The two chains are listed first, each numbered sequentially from its first residue.

Target, thiol-disulfide oxidoreductase DCC from Neorhizobium galegae (possibly one domain of it): MKLDFASDFLGCQGIVFFDGECRFCRWALKKLLSRDITRKLKVCNVRSDRGRALMESYGRRPESTFGYLTPKQMHFDVEAYDALLNGPAPIPGLGVMVAKMPRALSKLAYLAIANNRPFFSSLVPPKADVTIDANRYIADGM
Binder, starting design: DDLTFDELLTAAKLFRRFVRTFFGDDDDDDGGGAMEAILIAFAQAAKDLFKDDEQYREFLKFLLDA

A model of the two together, with the target as the first chain:
Amino acid sequence: MKLDFASDFLGCQGIVFFDGECRFCRWALKKLLSRDITRKLKVCNVRSDRGRALMESYGRRPESTFGYLTPKQMHFDVEAYDALLNGPAPIPGLGVMVAKMPRALSKLAYLAIANNRPFFSSLVPPKADVTIDANRYIADGM
Amino acid sequence: DDLTFDELLTAAKLFRRFVRTFFGDDDDDDGGGAMEAILIAFAQAAKDLFKDDEQYREFLKFLLDA
């Protein structure tokens, strides 16, 4: 069943849901994965069959959603951002920087990034736009 | 819910360090200018938290200064 992720967690601790058509999102996700040295994260394109099914089950449009799923719960948007950086963070100490920010400013920072994705995508050079390795995706998550 | 100017400056230091640490690796500092654009977008999103334009310009100068 597309909404059963139990087996996907046998090989990872969290699944990042991202928009595979967003150049900035791919660039940012590559930066995140390059720092996930112990490979605790897998990814899923929100536009994949599994990504769409999960987003729809929460009443969300895939194109506007950033998500982070753990065995315990699903997180969206700024909460996914916080859970990624404060959990088993790929970059030690970076989550501490985010945790020290007032919550209102963390939300503004996330919204400033999220609301400007097309503009940021236009700034990412094509040479920096590399594909994410297929082995980082959950099954049927591309 | 009311942030002092000192709290805003502290948050700016943390966010700037986060952006530069997360998006800047050893060999790629600018992402085509995306890192600076992120900092500017954050400043613009926070603009209404300042009491006047002078305080906002001081914040923006501080945020973009190395």

The binder is a minibinder of two helices joined by a loop. Its first helix lies against target residues that include Leu32, Leu85, Leu94, Met97 and Val98, and ends near Phe24, Trp27 and Ala28. Its second helix covers Phe120, Ile113, Ala112, Ala109 and Leu108 of the target. The site is largely nonpolar, with positive charge at Lys31, Arg35 and Lys100. No binding was measured here: both the structures and the effects described are computed by a structure prediction model. Each variant is compared with the working design, the best one so far.

The first variant is Phe23Gly. With this change, the predicted affinity of the binder for the target falls sharply, and the starting design remains the working design. Phe23, at the end of the first helix, packs against Phe24, Trp27 and Ala28 of the target, while its backbone hydrogen-bonds to target Lys31. Glycine has no side chain to fill that aromatic site, which probably accounts for the loss. The model gives no trustworthy placement for the new residue.

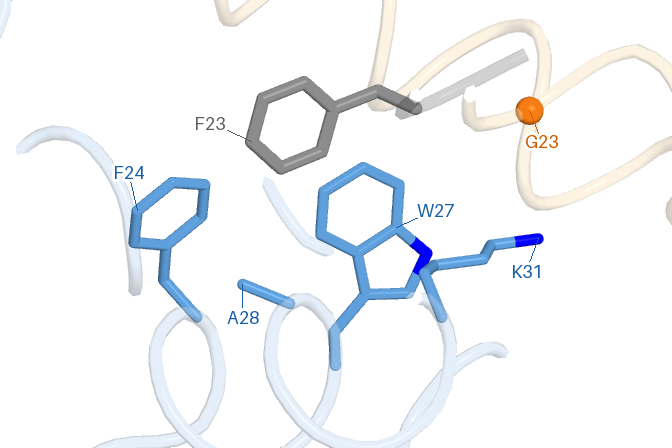
Close-up of Phe23Gly, with the old side chain in gray, the new residue in orange and target residues Phe24, Trp27, Ala28 and Lys31 in blue. The close-ups each come from a single predicted structure, whose polar contacts are dashed; only those that persist from model to model count as bonds in the text.

Leu14Met + Arg17Gln + Phe23Ala is annotated as probably a much worse binder, and it is not carried forward. In the working design, Leu14 packs on target Met97, Lys100 and Met101, Arg17 lies on Met97, and Phe23 makes the aromatic contacts described above. Alanine offers only a methyl group in place of the ring, a plausible contributor, but the three changes are not separated. None of the new side chains is placed with confidence.

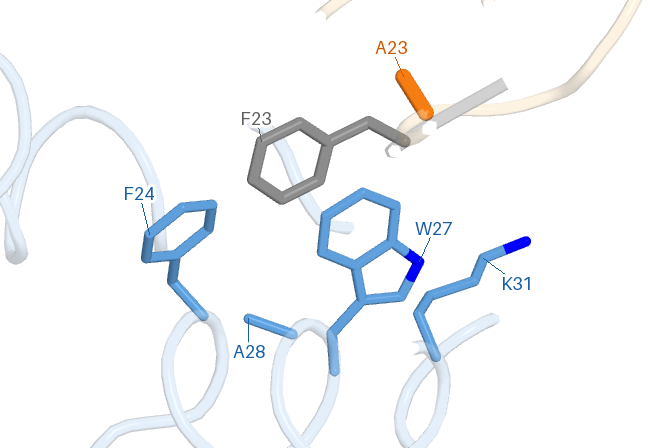
Close-up of Phe23Ala, with target residues Phe24, Trp27, Ala28 and Lys31.

The interface with the target after Leu3Arg + Leu8Phe + Phe22Gln + Phe23Tyr is predicted to be far less stable, and the working design is unchanged. Leu3 packs on target Pro102 and Leu105, and Leu8 also meets Leu105. Phe22 sits among Lys31, Leu32, Ile91 and Leu94, its backbone hydrogen-bonded to Arg35. The variant puts a charge at position 3 and an amide at position 22, both poorly matched to nonpolar neighbors; this may explain part of the result, though the shares are unknown.

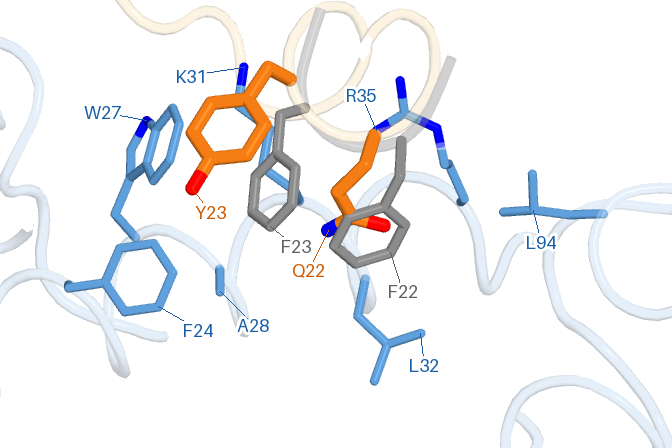
Close-up of Phe22Gln and Phe23Tyr, laid onto the earlier design's pose, with target residues Phe24, Trp27, Ala28, Lys31, Leu32, Arg35 and Leu94.

When Leu14Phe + Phe22Tyr + Ala46Glu is introduced into the working design, predicted binding to the target declines steeply, so the set is dropped. Leu14 and Phe22 both have substantial nonpolar contacts before the change, whereas Ala46, on the second helix, only grazes target Leu108. Tyrosine adds a hydroxyl at position 22 and glutamate a charge beside a leucine. Either polar group could be unfavorable, but the model does not resolve the new contacts and the blame cannot be assigned.

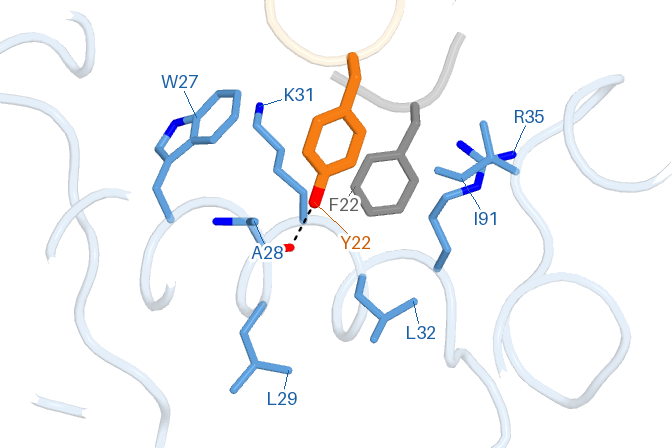
Close-up of Phe22Tyr, with target residues Trp27, Ala28, Leu29, Lys31, Leu32, Arg35 and Ile91.

Following Leu3Trp + Phe18Val + Gly33Met + Ala34Tyr, the target is expected to be bound worse than by the working design, which stays in place. Phe18, midway along the first helix, packs on target Tyr81, Leu85, Leu94 and Val98. On the second helix, Ala34 rests on Trp27 and Gly33 has only marginal contact with Leu123. Valine is smaller than phenylalanine and probably fills the site at position 18 less well, but the other three changes may matter equally.

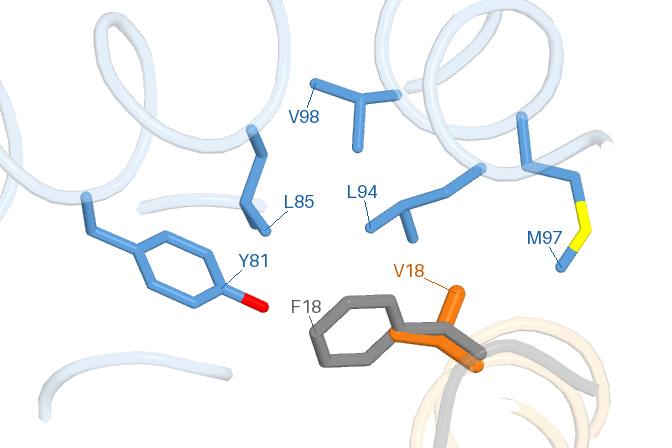
Close-up of Phe18Val, with target residues Tyr81, Leu85, Leu94, Met97 and Val98.

Computed scoring of Phe18Ala + Asp28Ser + Phe42Leu against the target places it below the working design, which is retained. Phe18 loses its ring to a methyl group, and Phe42, which packs on target Ala109 from the second helix, becomes a smaller nonpolar residue. Asp28, in the loop, has no steady target contact to lose. Reduced nonpolar bulk is the likely problem, without showing which position costs more.

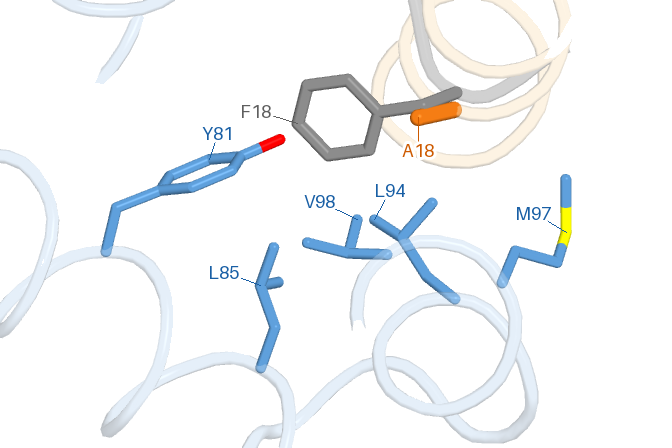
Close-up of Phe18Ala, with target residues Tyr81, Leu85, Leu94, Met97 and Val98.

With Ala34Ile, the predicted affinity of the binder for the target rises, and this variant becomes the working design. Ala34 touches only Trp27 of the target; Ile34 reaches Phe24, Trp27, Leu123 and Val124. This is a single change, so the gain belongs to it, and the larger nonpolar side chain plausibly buries more surface among these nonpolar residues.

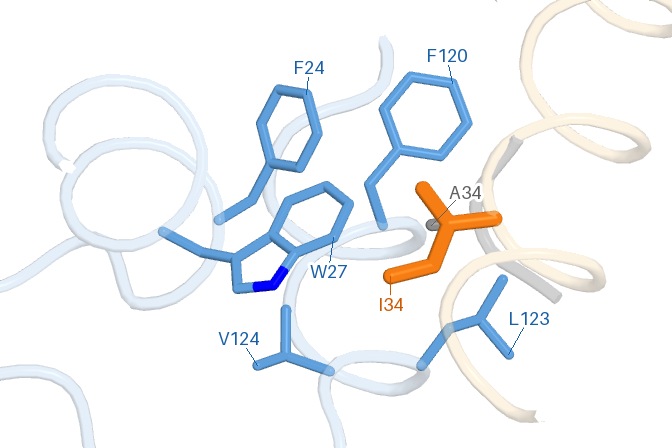
Close-up of Ala34Ile, with target residues Phe24, Trp27, Phe120, Leu123 and Val124.

Glu7Ala + Phe18Val + Ile34Leu + Ala45Leu is annotated as probably a much worse binder, and Ile34 stays. Glu7 has no steady contact with the target, while Phe18 packs on Leu85, Leu94 and Val98, Ile34 has its four contacts, and Ala45 packs on Leu108. All the replacements are nonpolar, so polarity at the interface is not an obvious cause. Lost bulk at position 18 may contribute, but the contacts do not settle the matter.

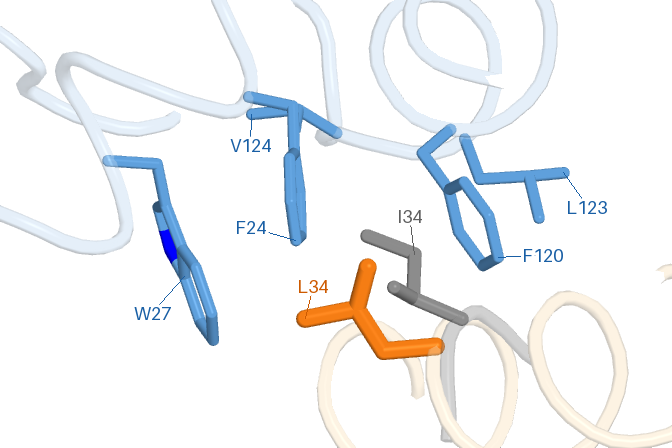
Close-up of Ile34Leu, with target residues Phe24, Trp27, Phe120, Leu123 and Val124.

The interface with the target after Phe22Arg + Asp25Arg + Ala37Ser + Phe42Pro is predicted to be far less stable, and the set is not kept. Phe22 now packs on target Ala28, Leu32 and Leu94; Asp25 lies near Arg35; Ala37 meets Phe120; and Phe42 covers Leu108 and Ala109. Two new arginines near target Lys31 and Arg35 probably introduce charge repulsion. Proline is also generally disruptive within a helix, so the cause remains shared.

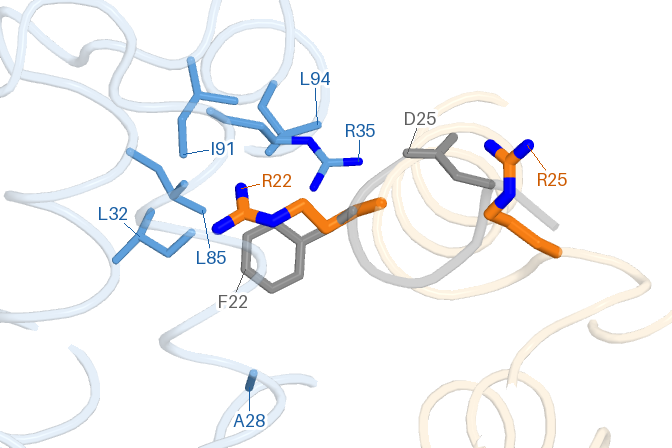
Close-up of Phe22Arg and Asp25Arg, laid onto the earlier design's pose, with target residues Ala28, Leu32, Arg35, Leu85, Ile91 and Leu94.

When Phe15Met is introduced into the working design, predicted binding to the target declines steeply, and Phe15 is retained. Both side chains pack on Met101 and Ala109 of the target, so the direct contacts barely account for the size of the effect. The one recorded loss is elsewhere, in the hydrogen bond from the backbone of Phe23 to target Lys31. Why a change at position 15 should cost so much is not clear.

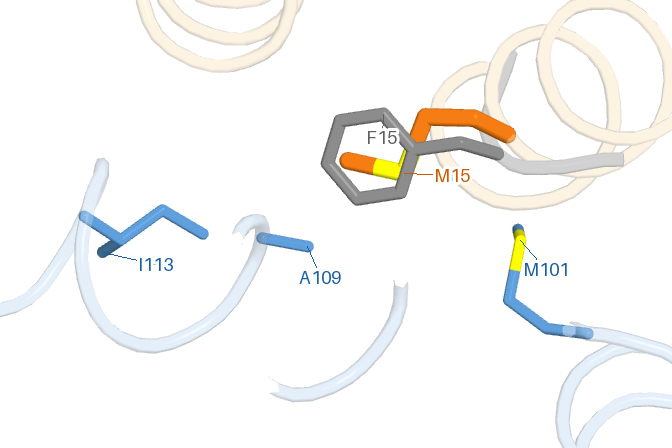
Close-up of Phe15Met, with target residues Met101, Ala109 and Ile113.

Following Phe18Trp + Phe23Ala + Asp28Gln + Phe42Trp, the target is expected to be bound much worse than by the working design, which is kept. Trp42 gains contact with target Leu105 and a side-chain hydrogen bond to its backbone. Trp18, however, keeps Leu94 but exchanges Leu85 and Val98 for Met97, and Ala23 retains only slight contact with Trp27 and Lys31. Phe22 also loses Leu94, while position 28 stays without steady contact. The lost aromatic packing at position 23 probably outweighs the gain at position 42.

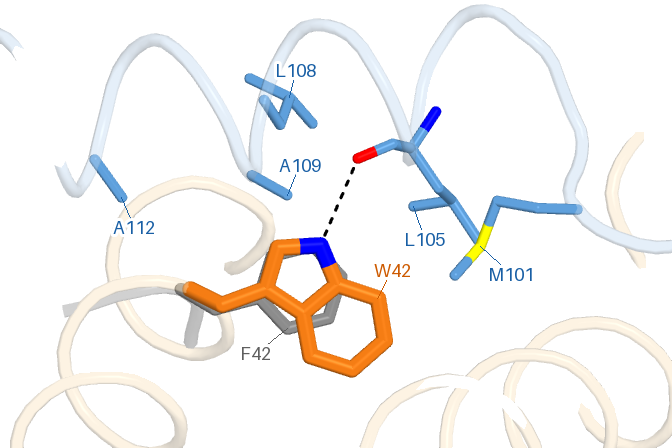
Close-up of Phe42Trp, with target residues Met101, Leu105, Leu108, Ala109 and Ala112.

Computed scoring of Ala45Val against the target places it below the working design, so Ala45 remains. Valine keeps the contact with target Leu108 and adds Ala112, yet the backbone hydrogen bond from Phe23 to Lys31 disappears. The added local packing does not explain the poorer result, and the distant loss is only a possible clue.

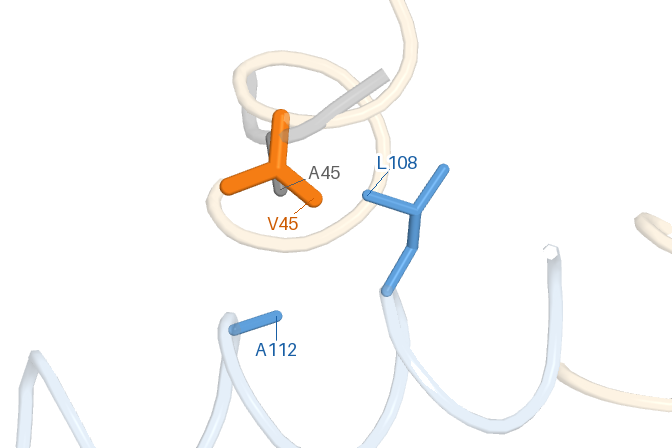
Close-up of Ala45Val, with target residues Leu108 and Ala112.

With Phe22Asp, the predicted affinity of the binder for the target falls sharply, and Phe22 is kept. The phenylalanine packs on Ala28, Leu32 and Leu94 of the target. Aspartate replaces it with a small, charged side chain that is probably costly to bury among nonpolar residues, even with Arg35 nearby. Here the change stands alone, so the penalty belongs to position 22.

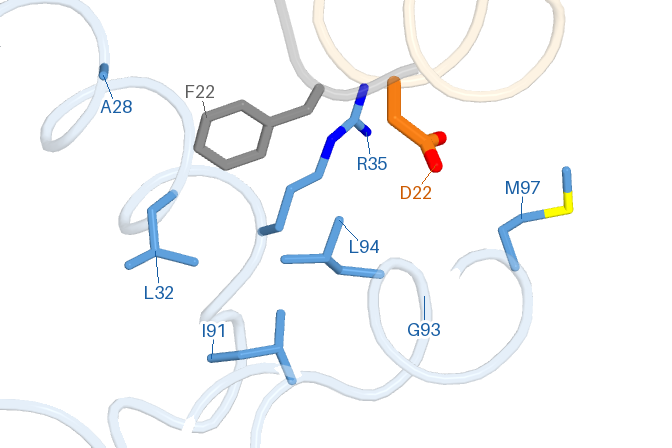
Close-up of Phe22Asp, with target residues Ala28, Leu32, Arg35, Ile91, Gly93, Leu94 and Met97.

Leu3Phe + Ala11Ser + Gly33Arg is annotated as probably a better binder, and all three changes enter the working design. Phe3 keeps target Pro102 and Leu105 and adds Ala104. Ser11, on the first helix, exchanges Leu105 for Met101, and Arg33 has the same marginal contact with Leu123 as the glycine before it. The wider nonpolar contact of Phe3 is a reasonable source of the gain, but the variant does not isolate it.

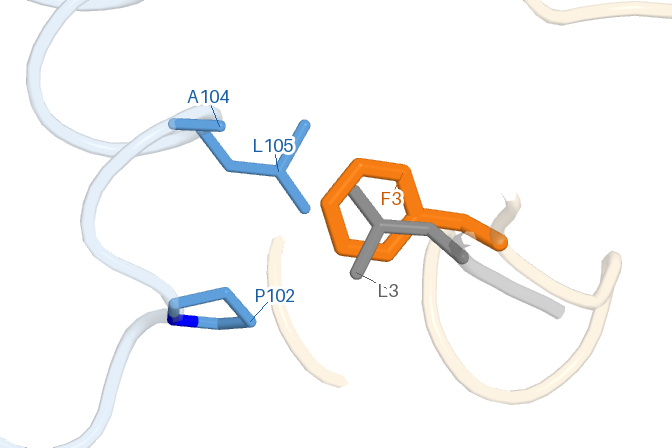
Close-up of Leu3Phe, with target residues Pro102, Ala104 and Leu105.

The interface with the target after Leu8Tyr is predicted to be less stable, and Leu8 stays. Tyr8 still packs on target Leu105, and Leu49 gains contact with Leu108. Against this, Phe3 loses Leu105 and Phe15 loses Ile113. The larger, more polar tyrosine probably disturbs its nonpolar neighbors more than it helps.

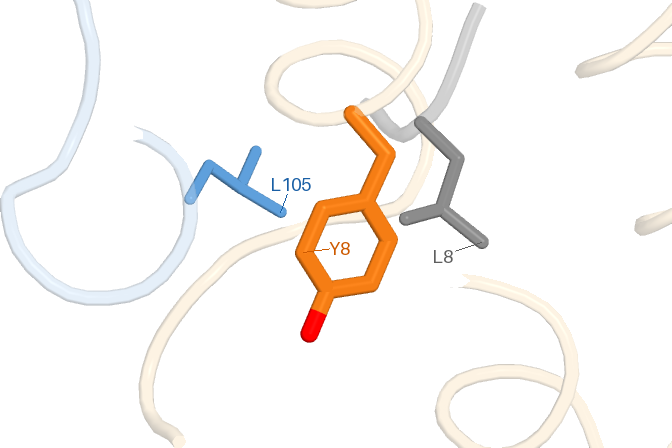
Close-up of Leu8Tyr, with target residue Leu105.

When Thr21Ser + Phe22Leu + Gly31Ala + Ala45Gln is introduced into the working design, predicted binding to the target improves, and the whole set is carried forward. Ser21 and Leu22 keep their backbone hydrogen bonds to Arg35, although Ser21 gives up Leu94 and Met97, and Leu22 retains only Leu32 of its packing contacts. Ala31 merely grazes Trp27, as Gly31 does. Gln45 extends from Leu108 to Leu111 and Ala112. Elsewhere, Gly24 regains a backbone hydrogen bond to Arg35, Asp25 a salt bridge with Lys31, and the Arg33 side chain a hydrogen bond to the backbone of Leu123; Phe23 loses Phe24 and Ile34 loses Val124. The added polar contacts may outweigh the lost packing, but no single change can be credited.

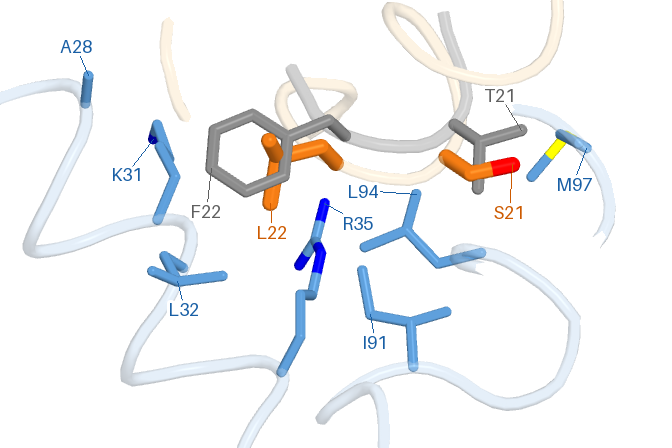
Close-up of Phe22Leu and Thr21Ser, with target residues Ala28, Lys31, Leu32, Arg35, Ile91, Leu94 and Met97.

This last variant is the best design overall. It is predicted to be far better than the starting design, with a confidently modelled interface.

Final design: DDFTFDELLTSAKLFRRFVRSLFGDDDDDDAGRIMEAILIAFAQQAKDLFKDDEQYREFLKFLLDA

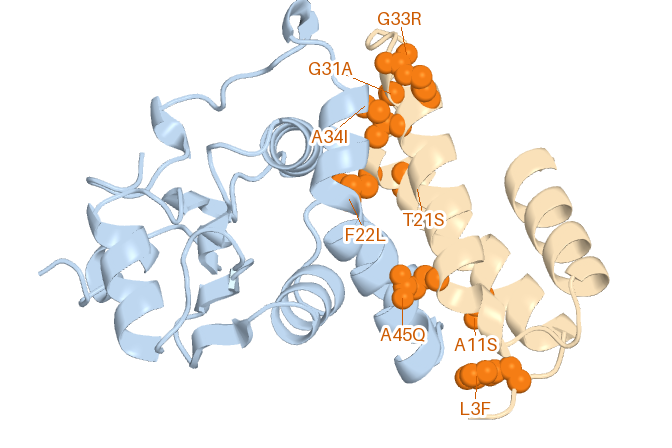
The whole final complex, with the target in pale blue, the binder in pale orange and the side chains that differ from the starting design as orange spheres.

Taken together, the predictions favor a binder that meets this target with a nonpolar core and places its charges at the edge. Position 23 calls for phenylalanine against Trp27 and Ala28: glycine alone is far worse, and alanine and tyrosine appear only in sets that fail badly. Position 22 needs a nonpolar side chain near Leu32. Leucine is accepted within an improving set, aspartate alone is strongly unfavorable, and glutamine, tyrosine and arginine occur only in losing sets. Phenylalanine is also the safest choice at position 18, since valine, alanine and tryptophan never appear in an improvement, though none is tested alone.

Isoleucine at position 34 is the clearest single gain, suited to Phe24 and Trp27. Phe15 and Leu8 are best kept, as methionine and tyrosine, respectively, are unfavorable there. Phenylalanine at position 3 looks promising beside Pro102, Ala104 and Leu105, but its benefit is not isolated. At position 45, valine alone is worse, while glutamine belongs to an improving set, so more nonpolar bulk is not always better. Around the rim, Asp25 and Asp28 suit target Lys31, and Arg33 can reach the backbone of Leu123. What the predictions advise against is trimming the aromatic side chains at the core, burying charge there, or placing further positive charge beside Lys31 and Arg35.